Target, DUF4402 domain-containing protein: MIFDRLLTVSSAQAVTASAVSTDVIDLSKAIDIGEGEDLYMHFSVDTAVTAAGAATVEFQVIGSTAAAMSSPVVLGSSGPIAKTALVAGAQIAVRINPSIGSLGLRYLSANYSVATGPLTAGAFTAGIVHDIQDGKKSYASGYSVL

Starting minibinder: SYRRLIFLILLRLLQKYASKISYYTYRYLRRYLRRYLGSRYARRIVRIFKKAVRYYRKGNEEKAYKYMRKVRYIIKHA

This is the structural model for those sequences.
């Protein structure tokens, strides 16, 4: 069993329009995880993104007080990424706002914001990881492609 | 430091897999925790986590999360 895969919230999740990840992490209101070390939401493209239009996908980490992820707070974002960059095997890492503990948000998930869609294809895997190691690249926009 | 990640892993293991945790799961978990927190803390965390799993399997979430708060405390101060 690979324990770090327990934090997966999307497993080859097909996306055509804006959607929340299929799974949501319950941080439990009785247990404050606190502020501390950086955590990242790692996204990988399982199915290359296609669309009739000039679609973009914005990869976000969101938090909410509700399990349905209503009234979400954006805790990190890739900004919009053009479909042409979202080939199979592409990877995106989004830093999770380290203040999540002090914000009182119980539920954590990924979110896929589609603009100029719908997508005709696209599927993503996402989960929480601790750090980005060998092979990471830094971009001026403040996110990394692994 | 891996403290927040480790706690999130334990929380998810409890919530999603409490009914499937075996002796071998605890062996792997102890080795995993030892790598980041050392043998003493790893054994202590696993002992308390087993109690959380036991109550979670019985449907007693209140007691299960009481023990998870103890696990969080131990990790935070490791």
């Amino acid at each position: 069993m690979i324990f770090d895969r327990l934090l997966t919230v999307s497993s080859a999740q097909a996306v055509t329009a804006s959607a929340v990840s299929t799974d949501v992490i319950d941080l439990s209101k009785a247990i404050d995880i606190g502020e501390g070390e950086d955590l990242y939401m790692h996204f990988s493209v399982d199915t290359a993104v296609t669309a009739a239009g000039a679609a973009t996908v914005e990869f976000q980490v969101i938090g909410s007080t509700a399990a349905a992820m209503s009234s979400p707070v954006v805790l990190g974002s890739s900004g919009p990424i053009a479909k042409t960059a979202l080939v199979a095997g592409a990877q995106i890492a989004v830093r999770i706002n380290p203040s999540i503990g002090s914000l009182g948000l119980r539920y954590l998930s990924a979110n896929y914001s589609v603009a100029t869609g719908p997508l005709t294809a696209g599927a993503f895997t996402a989960g929480i990881v601790h750090d980005i190691q060998d092979g990471k690249k830094s971009y001026a926009s403040g996110y990394s492609v692994l | 430091s891996y403290r927040r990640l480790i706690f999130l892993i334990l929380l998810r293991l409890l919530q999603k897999y409490a009914s499937k945790i075996s002796y071998y799961t605890y062996r792997y978990l102890r080795r995993y925790l030892r790598r980041y927190l050392g043998s003493r803390y790893a054994r202590r965390i696993v002992r308390i986590f087993k109690k959380a799993v036991r109550y979670y399997r019985k449907g007693n979430e209140e007691k299960a999360y009481k023990y998870m708060r103890k696990v969080r405390y131990i990790i935070k101060h490791a």

All structures and outcomes here were predicted rather than measured, and real binding may differ.

## Step 1: Tyr32→Val

The binder mutation Tyr32→Val likely disfavored complex formation, so the starting design remained the template, meaning the best design so far. In helix 2, Tyr32 had rested against target Phe3, which the shorter valine hardly reached. Binder Arg3 also lost its backbone hydrogen bond to target Glu37.

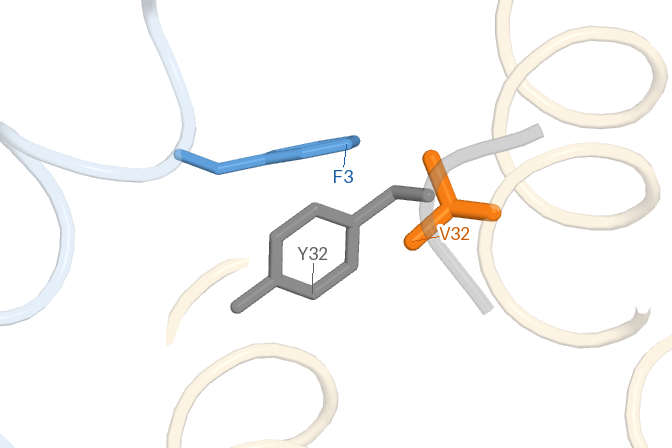
Tyr32→Val beside target Phe3, with the old side chain gray, the new one orange and the target's residues blue. Each close-up shows one of several predicted models, with close polar atoms joined by dashes; some don't hold up in repeat predictions, and the text doesn't count them.

## Step 2: Leu5→Arg

The Leu5→Arg variant showed poorer predicted binding and was dropped. In helix 1, leucine had nestled among target Leu7, Leu39 and Val129. Arginine left Leu39 but gained a salt bridge to target Asp4 and a hydrogen bond to the target's Ile128 backbone. These perhaps failed to repay the cost of placing a charge among hydrophobic side chains.

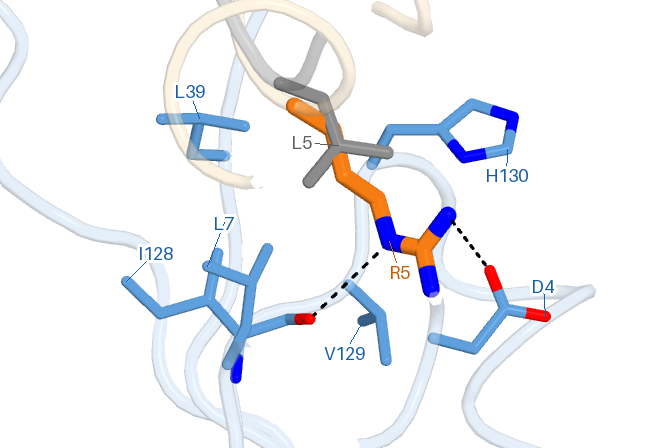
Leu5→Arg among target Asp4, Leu7, Leu39, Ile128 and Val129.

## Step 3: Arg3→Asn/Leu5→Phe

The Arg3→Asn/Leu5→Phe variant was predicted to bind more strongly than the template and replaced it. Asn3 kept the backbone hydrogen bond to target Glu37. Phe5 retained leucine's partners, reached target Ile128 and His130, and added its own backbone bond to Glu37. The ring plausibly covered this largely nonpolar patch more fully, although neither mutation was tested alone.

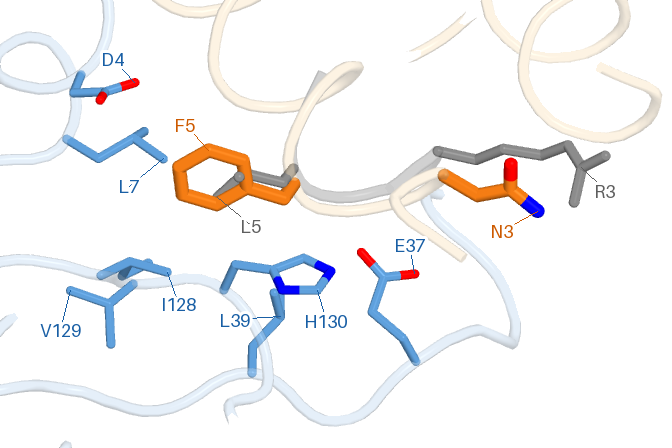
Arg3→Asn/Leu5→Phe with target Leu7, Glu37, Leu39 and Ile128 to His130.

## Step 4: Phe5→Asn

Phe5→Asn probably worked against complex formation, and the template kept phenylalanine. Asparagine touched target His130 and hydrogen-bonded to the Val129 backbone, but gave up target Leu7, Leu39 and Ile128. The backbone bonds from binder residues 3 to 5 to target Glu37 also disappeared, suggesting that the ring helped seat the start of helix 1.

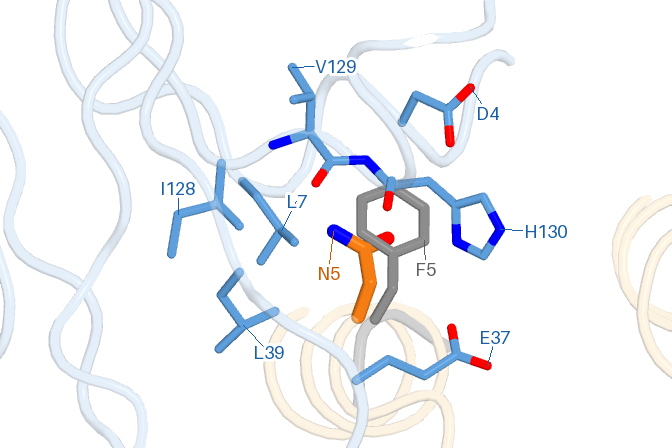
Phe5→Asn near target Leu7, Glu37, Leu39 and Ile128 to His130.

## Step 5: Tyr32→Ser

The Tyr32→Ser variant showed weaker modelled binding and was set aside. In this template, Tyr32 lay against target Phe3 and Asp4 and hydrogen-bonded to the latter. Serine also has a hydroxyl but made no lasting contact, presumably because it was too short.

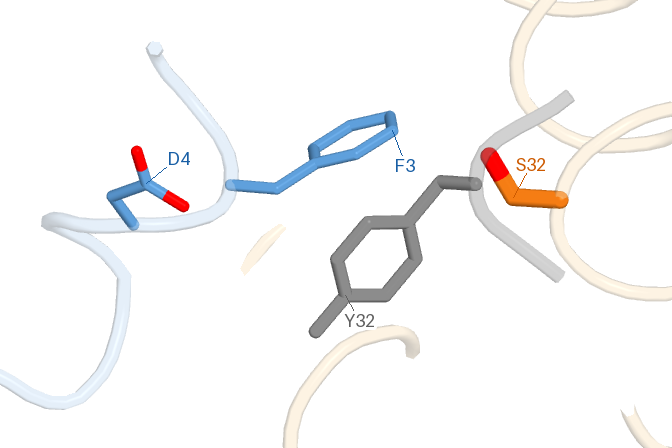
Tyr32→Ser opposite target Phe3 and Asp4.

## Step 6: Tyr32→Ala

With Tyr32→Ala, the binder was expected to hold the target less strongly than the template did, so tyrosine stayed. Alanine lost touch with both target Phe3 and Asp4. Three smaller residues had now fallen short, pointing to a need for tyrosine's reach and broad surface.

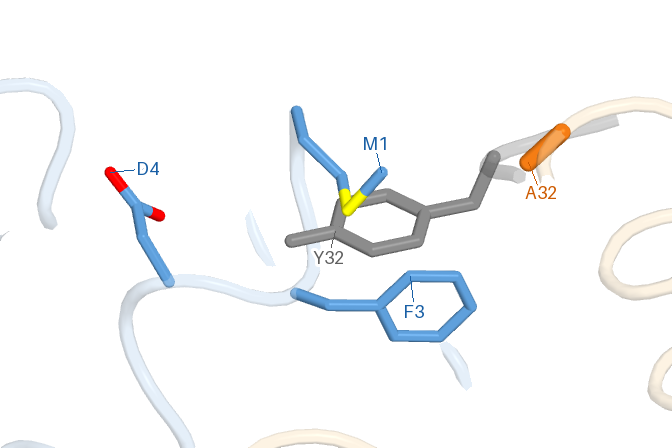
Tyr32→Ala with target Met1, Phe3 and Asp4.

## Step 7: Tyr2→Asp/Arg72→Tyr

Tyr2→Asp/Arg72→Tyr likely hindered complex formation and was not kept. In the binder's opening loop, Asp2 still met target His130 and added a hydrogen bond to it, but sat near the like charges of target Glu37 and Asp131. Binder Asn3 and Phe5 lost their backbone bonds to Glu37. In helix 4, Tyr72 preserved arginine's bond to the target's Asp32 backbone and touched target Ile31. Repulsion at Asp2 was a plausible cause, though it was not isolated.

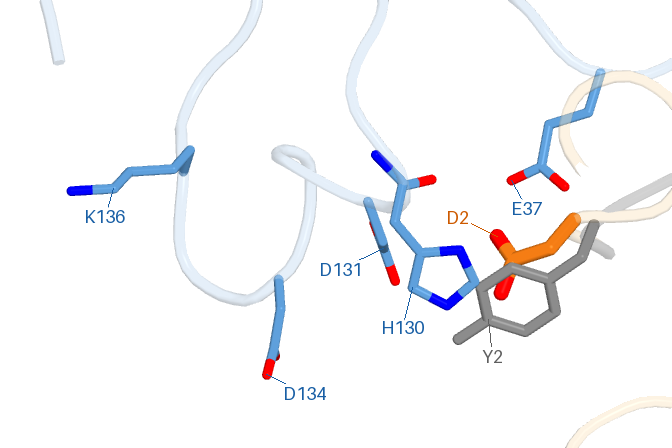
Tyr2→Asp near target Glu37, His130 and Asp131.

## Step 8: Asn3→His

The Asn3→His variant showed essentially unchanged predicted binding, and Asn3 was retained. Both residues bonded to target Glu37 through the binder's backbone, which may explain why the side chain mattered little.

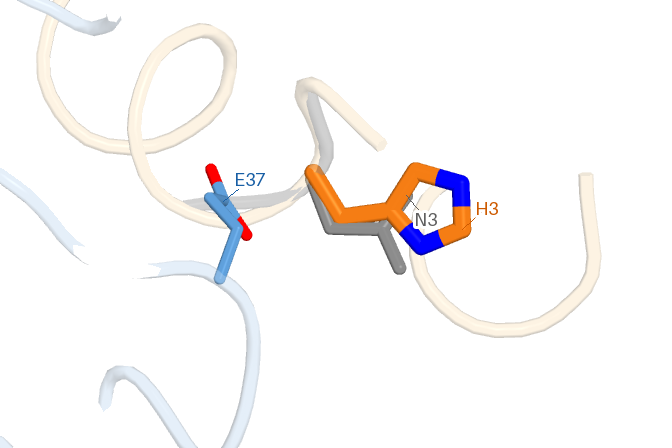
Asn3→His beside target Glu37.

## Step 9: Tyr28→Phe

The Tyr28→Phe variant was computed to bind about as strongly as the template, which stayed in place. Either ring leaned from helix 2 onto target Phe3, so the hydroxyl appeared dispensable.

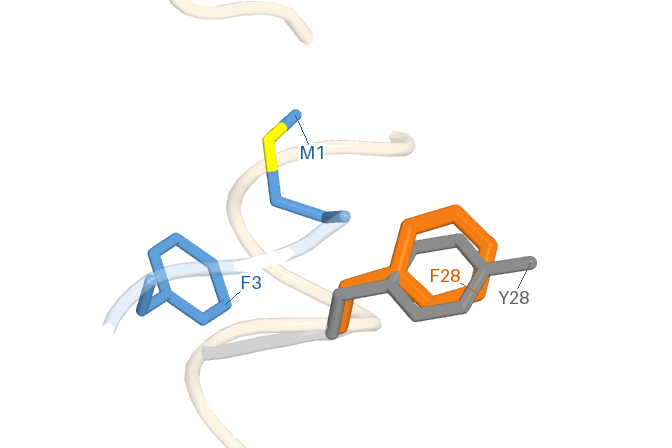
Tyr28→Phe with target Met1 and Phe3.

## Step 10: Tyr28→Arg

Tyr28→Arg likely favored complex formation and entered the template. Arginine lay against target Phe3, as tyrosine had. A positive side chain can interact favorably with an aromatic ring, but the unchanged contacts did not themselves explain the gain.

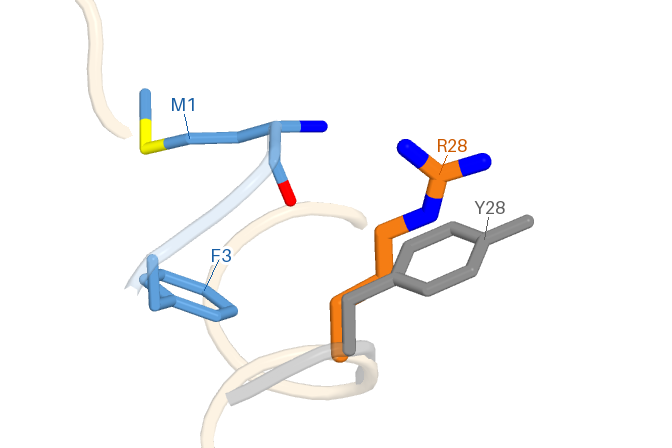
Tyr28→Arg with target Met1 and Phe3.

## Step 11: Glu62→Asp

The Glu62→Asp variant showed much the same modelled binding and was not adopted. Neither acid at this helix 4 position engaged the target consistently, and the swap conserved the charge.

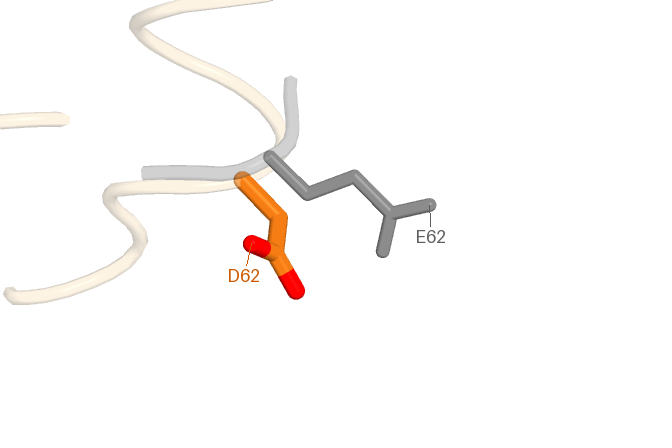
Glu62→Asp, with no target residue near enough to draw.

## Step 12: Ile9→Met

The Ile9→Met variant was predicted to bind more tightly than the template and took its place. From helix 1, isoleucine had touched target Phe3, Asp4, Leu6 and Leu7, whereas methionine kept only Phe3 and Leu6. Nearby, binder Phe5 traded target Leu39 for Asp4 and Ile128, and binder Leu8 picked up target Ile33. The flexible, unbranched methionine may have let its neighbors settle better, even as its own contacts narrowed.

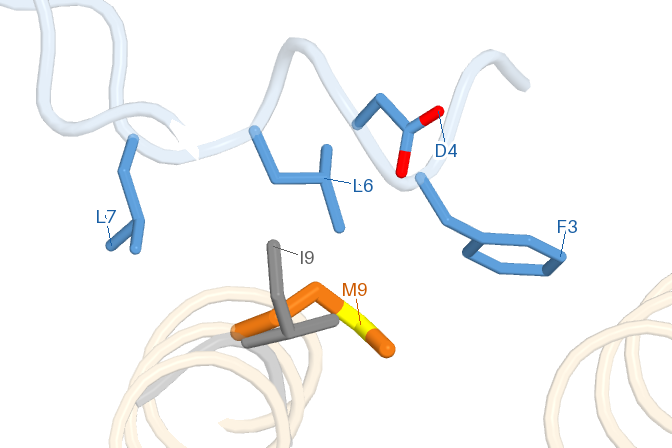
Ile9→Met among target Phe3, Asp4, Leu6 and Leu7.

## Step 13: Arg4→Gly

Arg4→Gly probably disfavored complex formation and was discarded. Arginine had stretched along target Glu35, Gly36, Glu37 and Leu39, hydrogen-bonding to that loop's backbone at Ile33, Gly34 and Glu37. Glycine kept only the bond from its own backbone to Glu37. Losing this grip was the likely cause, and glycine may also have loosened the helix.

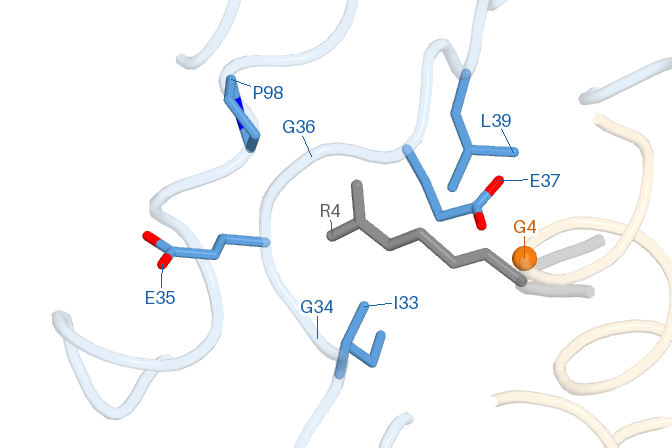
Arg4→Gly against target Ile33 to Glu37 and Leu39.

## Step 14: Asn3→Arg/Phe5→Leu

The Asn3→Arg/Phe5→Leu variant showed far poorer predicted binding, leaving the template unchanged. In this reversal of step 3, Arg3 kept the backbone bond to target Glu37, while Leu5 lost both its equivalent bond and contact with target Asp4. Binder Thr25 and Tyr32 also parted from target Phe3 and Asp4, respectively. Since position 3 had tolerated histidine, losing the Phe5 ring was the likelier cause, though unproven.

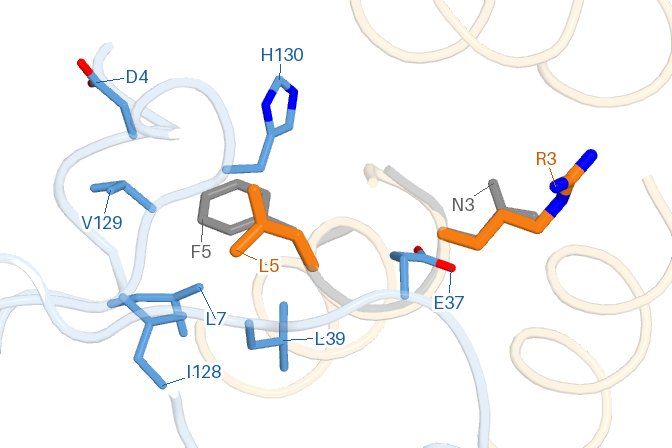
Asn3→Arg/Phe5→Leu with target Asp4, Leu7, Glu37 and Ile128 to His130.

## Step 15: Phe5→Leu/Phe7→Tyr

The Phe5→Leu/Phe7→Tyr variant was expected to bind far less strongly than the template and was rejected. Leu5 lost target Asp4, His130 and the backbone bond to Glu37. Binder Phe7 had covered target Ile31 and Ile33, but tyrosine found no stable partner, perhaps because its hydroxyl suited those nonpolar residues poorly. Either mutation could have contributed.

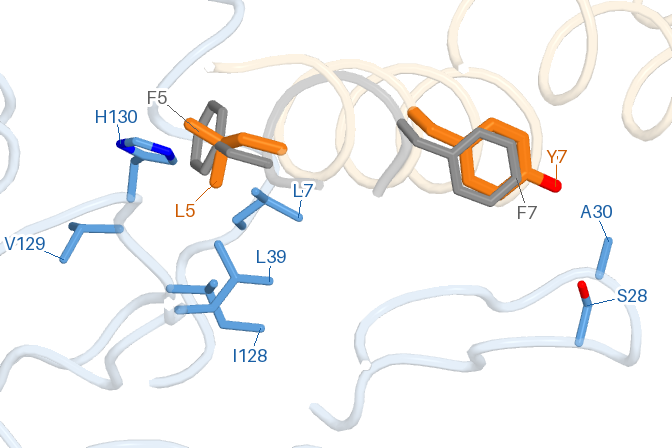
Phe5→Leu/Phe7→Tyr near target Leu7, Ser28, Ala30 and Ile128 to His130.

## Step 16: Arg4→Leu/Phe5→His

Arg4→Leu/Phe5→His likely impaired complex formation and was not carried forward. Leu4 touched target Ile33, Glu37 and Leu39 but made none of arginine's hydrogen bonds. His5 kept most of phenylalanine's partners and bonded to the target's Ile128 backbone, yet lost Asp4 and Glu37. A new salt bridge from binder Lys76 to target Asp32 apparently could not compensate.

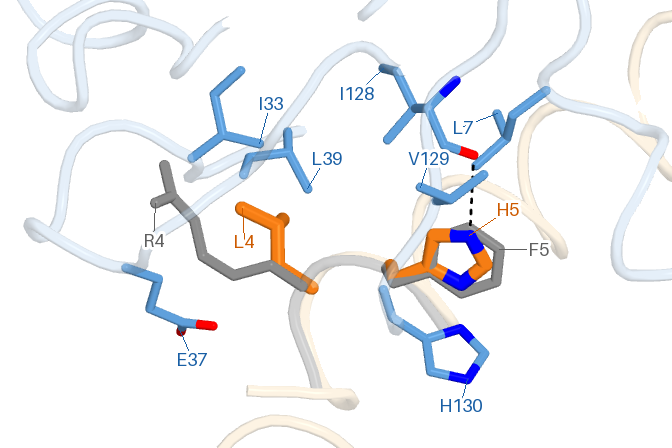
Arg4→Leu/Phe5→His with target Ile33, Glu37, Leu39 and Ile128 to His130.

## Step 17: Phe5→Met/Arg72→Glu

The Phe5→Met/Arg72→Glu variant showed much weaker computed binding, and the template stood. Of the ring's partners, methionine retained only target Val129 and His130. Glu72 lost the hydrogen bond to the target's Asp32 backbone and merely grazed that loop, possibly repelled by the aspartate. The two effects could not be separated.

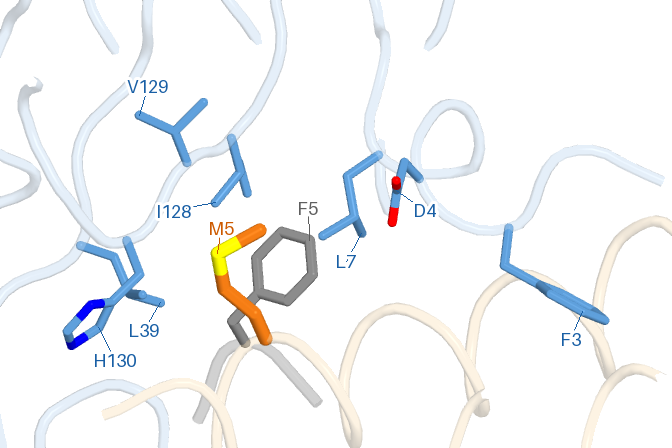
Phe5→Met near target Asp4, Leu7 and Ile128 to His130.

## Final design

The best design was the template from step 12, carrying Arg3→Asn/Leu5→Phe/Ile9→Met/Tyr28→Arg. It was predicted to bind far better than the starting design, through a confidently modelled interface.

Final sequence: SYNRFIFLMLLRLLQKYASKISYYTYRRLRRYLRRYLGSRYARRIVRIFKKAVRYYRKGNEEKAYKYMRKVRYIIKHA

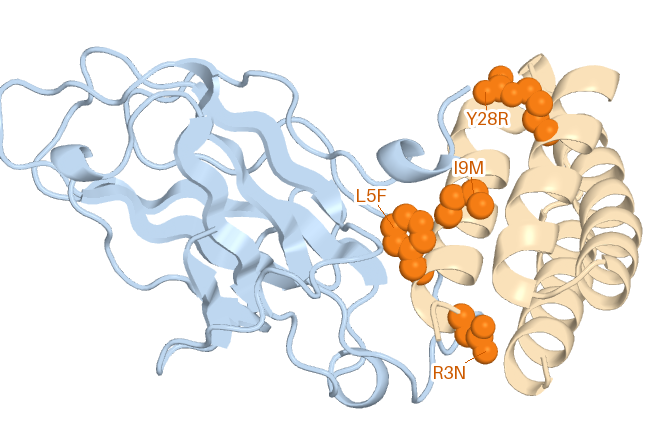
The final complex, with the target pale blue, the binder pale orange and the mutated side chains as orange spheres.

## What this target wants

The predictions favored an interface carried by binder helix 1. Phenylalanine did best at position 5, against target Leu7 and Ile128 to His130, and arginine at position 4, bonding to the target's backbone between Ile33 and Glu37. Methionine was preferred to isoleucine at position 9. Binder Phe7, Leu8 and Leu11 supplied hydrophobic contacts, while Arg12 and Lys16 paired with target Asp23, though none of these was tested alone.

Around target Phe3, the predictions favored tyrosine at binder position 32 and arginine at 28. They argued against small residues at 32, arginine or asparagine at 5, and glycine at 4. With less certainty, because the mutations came in pairs, they also disfavored leucine at 4, tyrosine at 7, and acids at binder positions 2 and 72, near the target's own negative charges.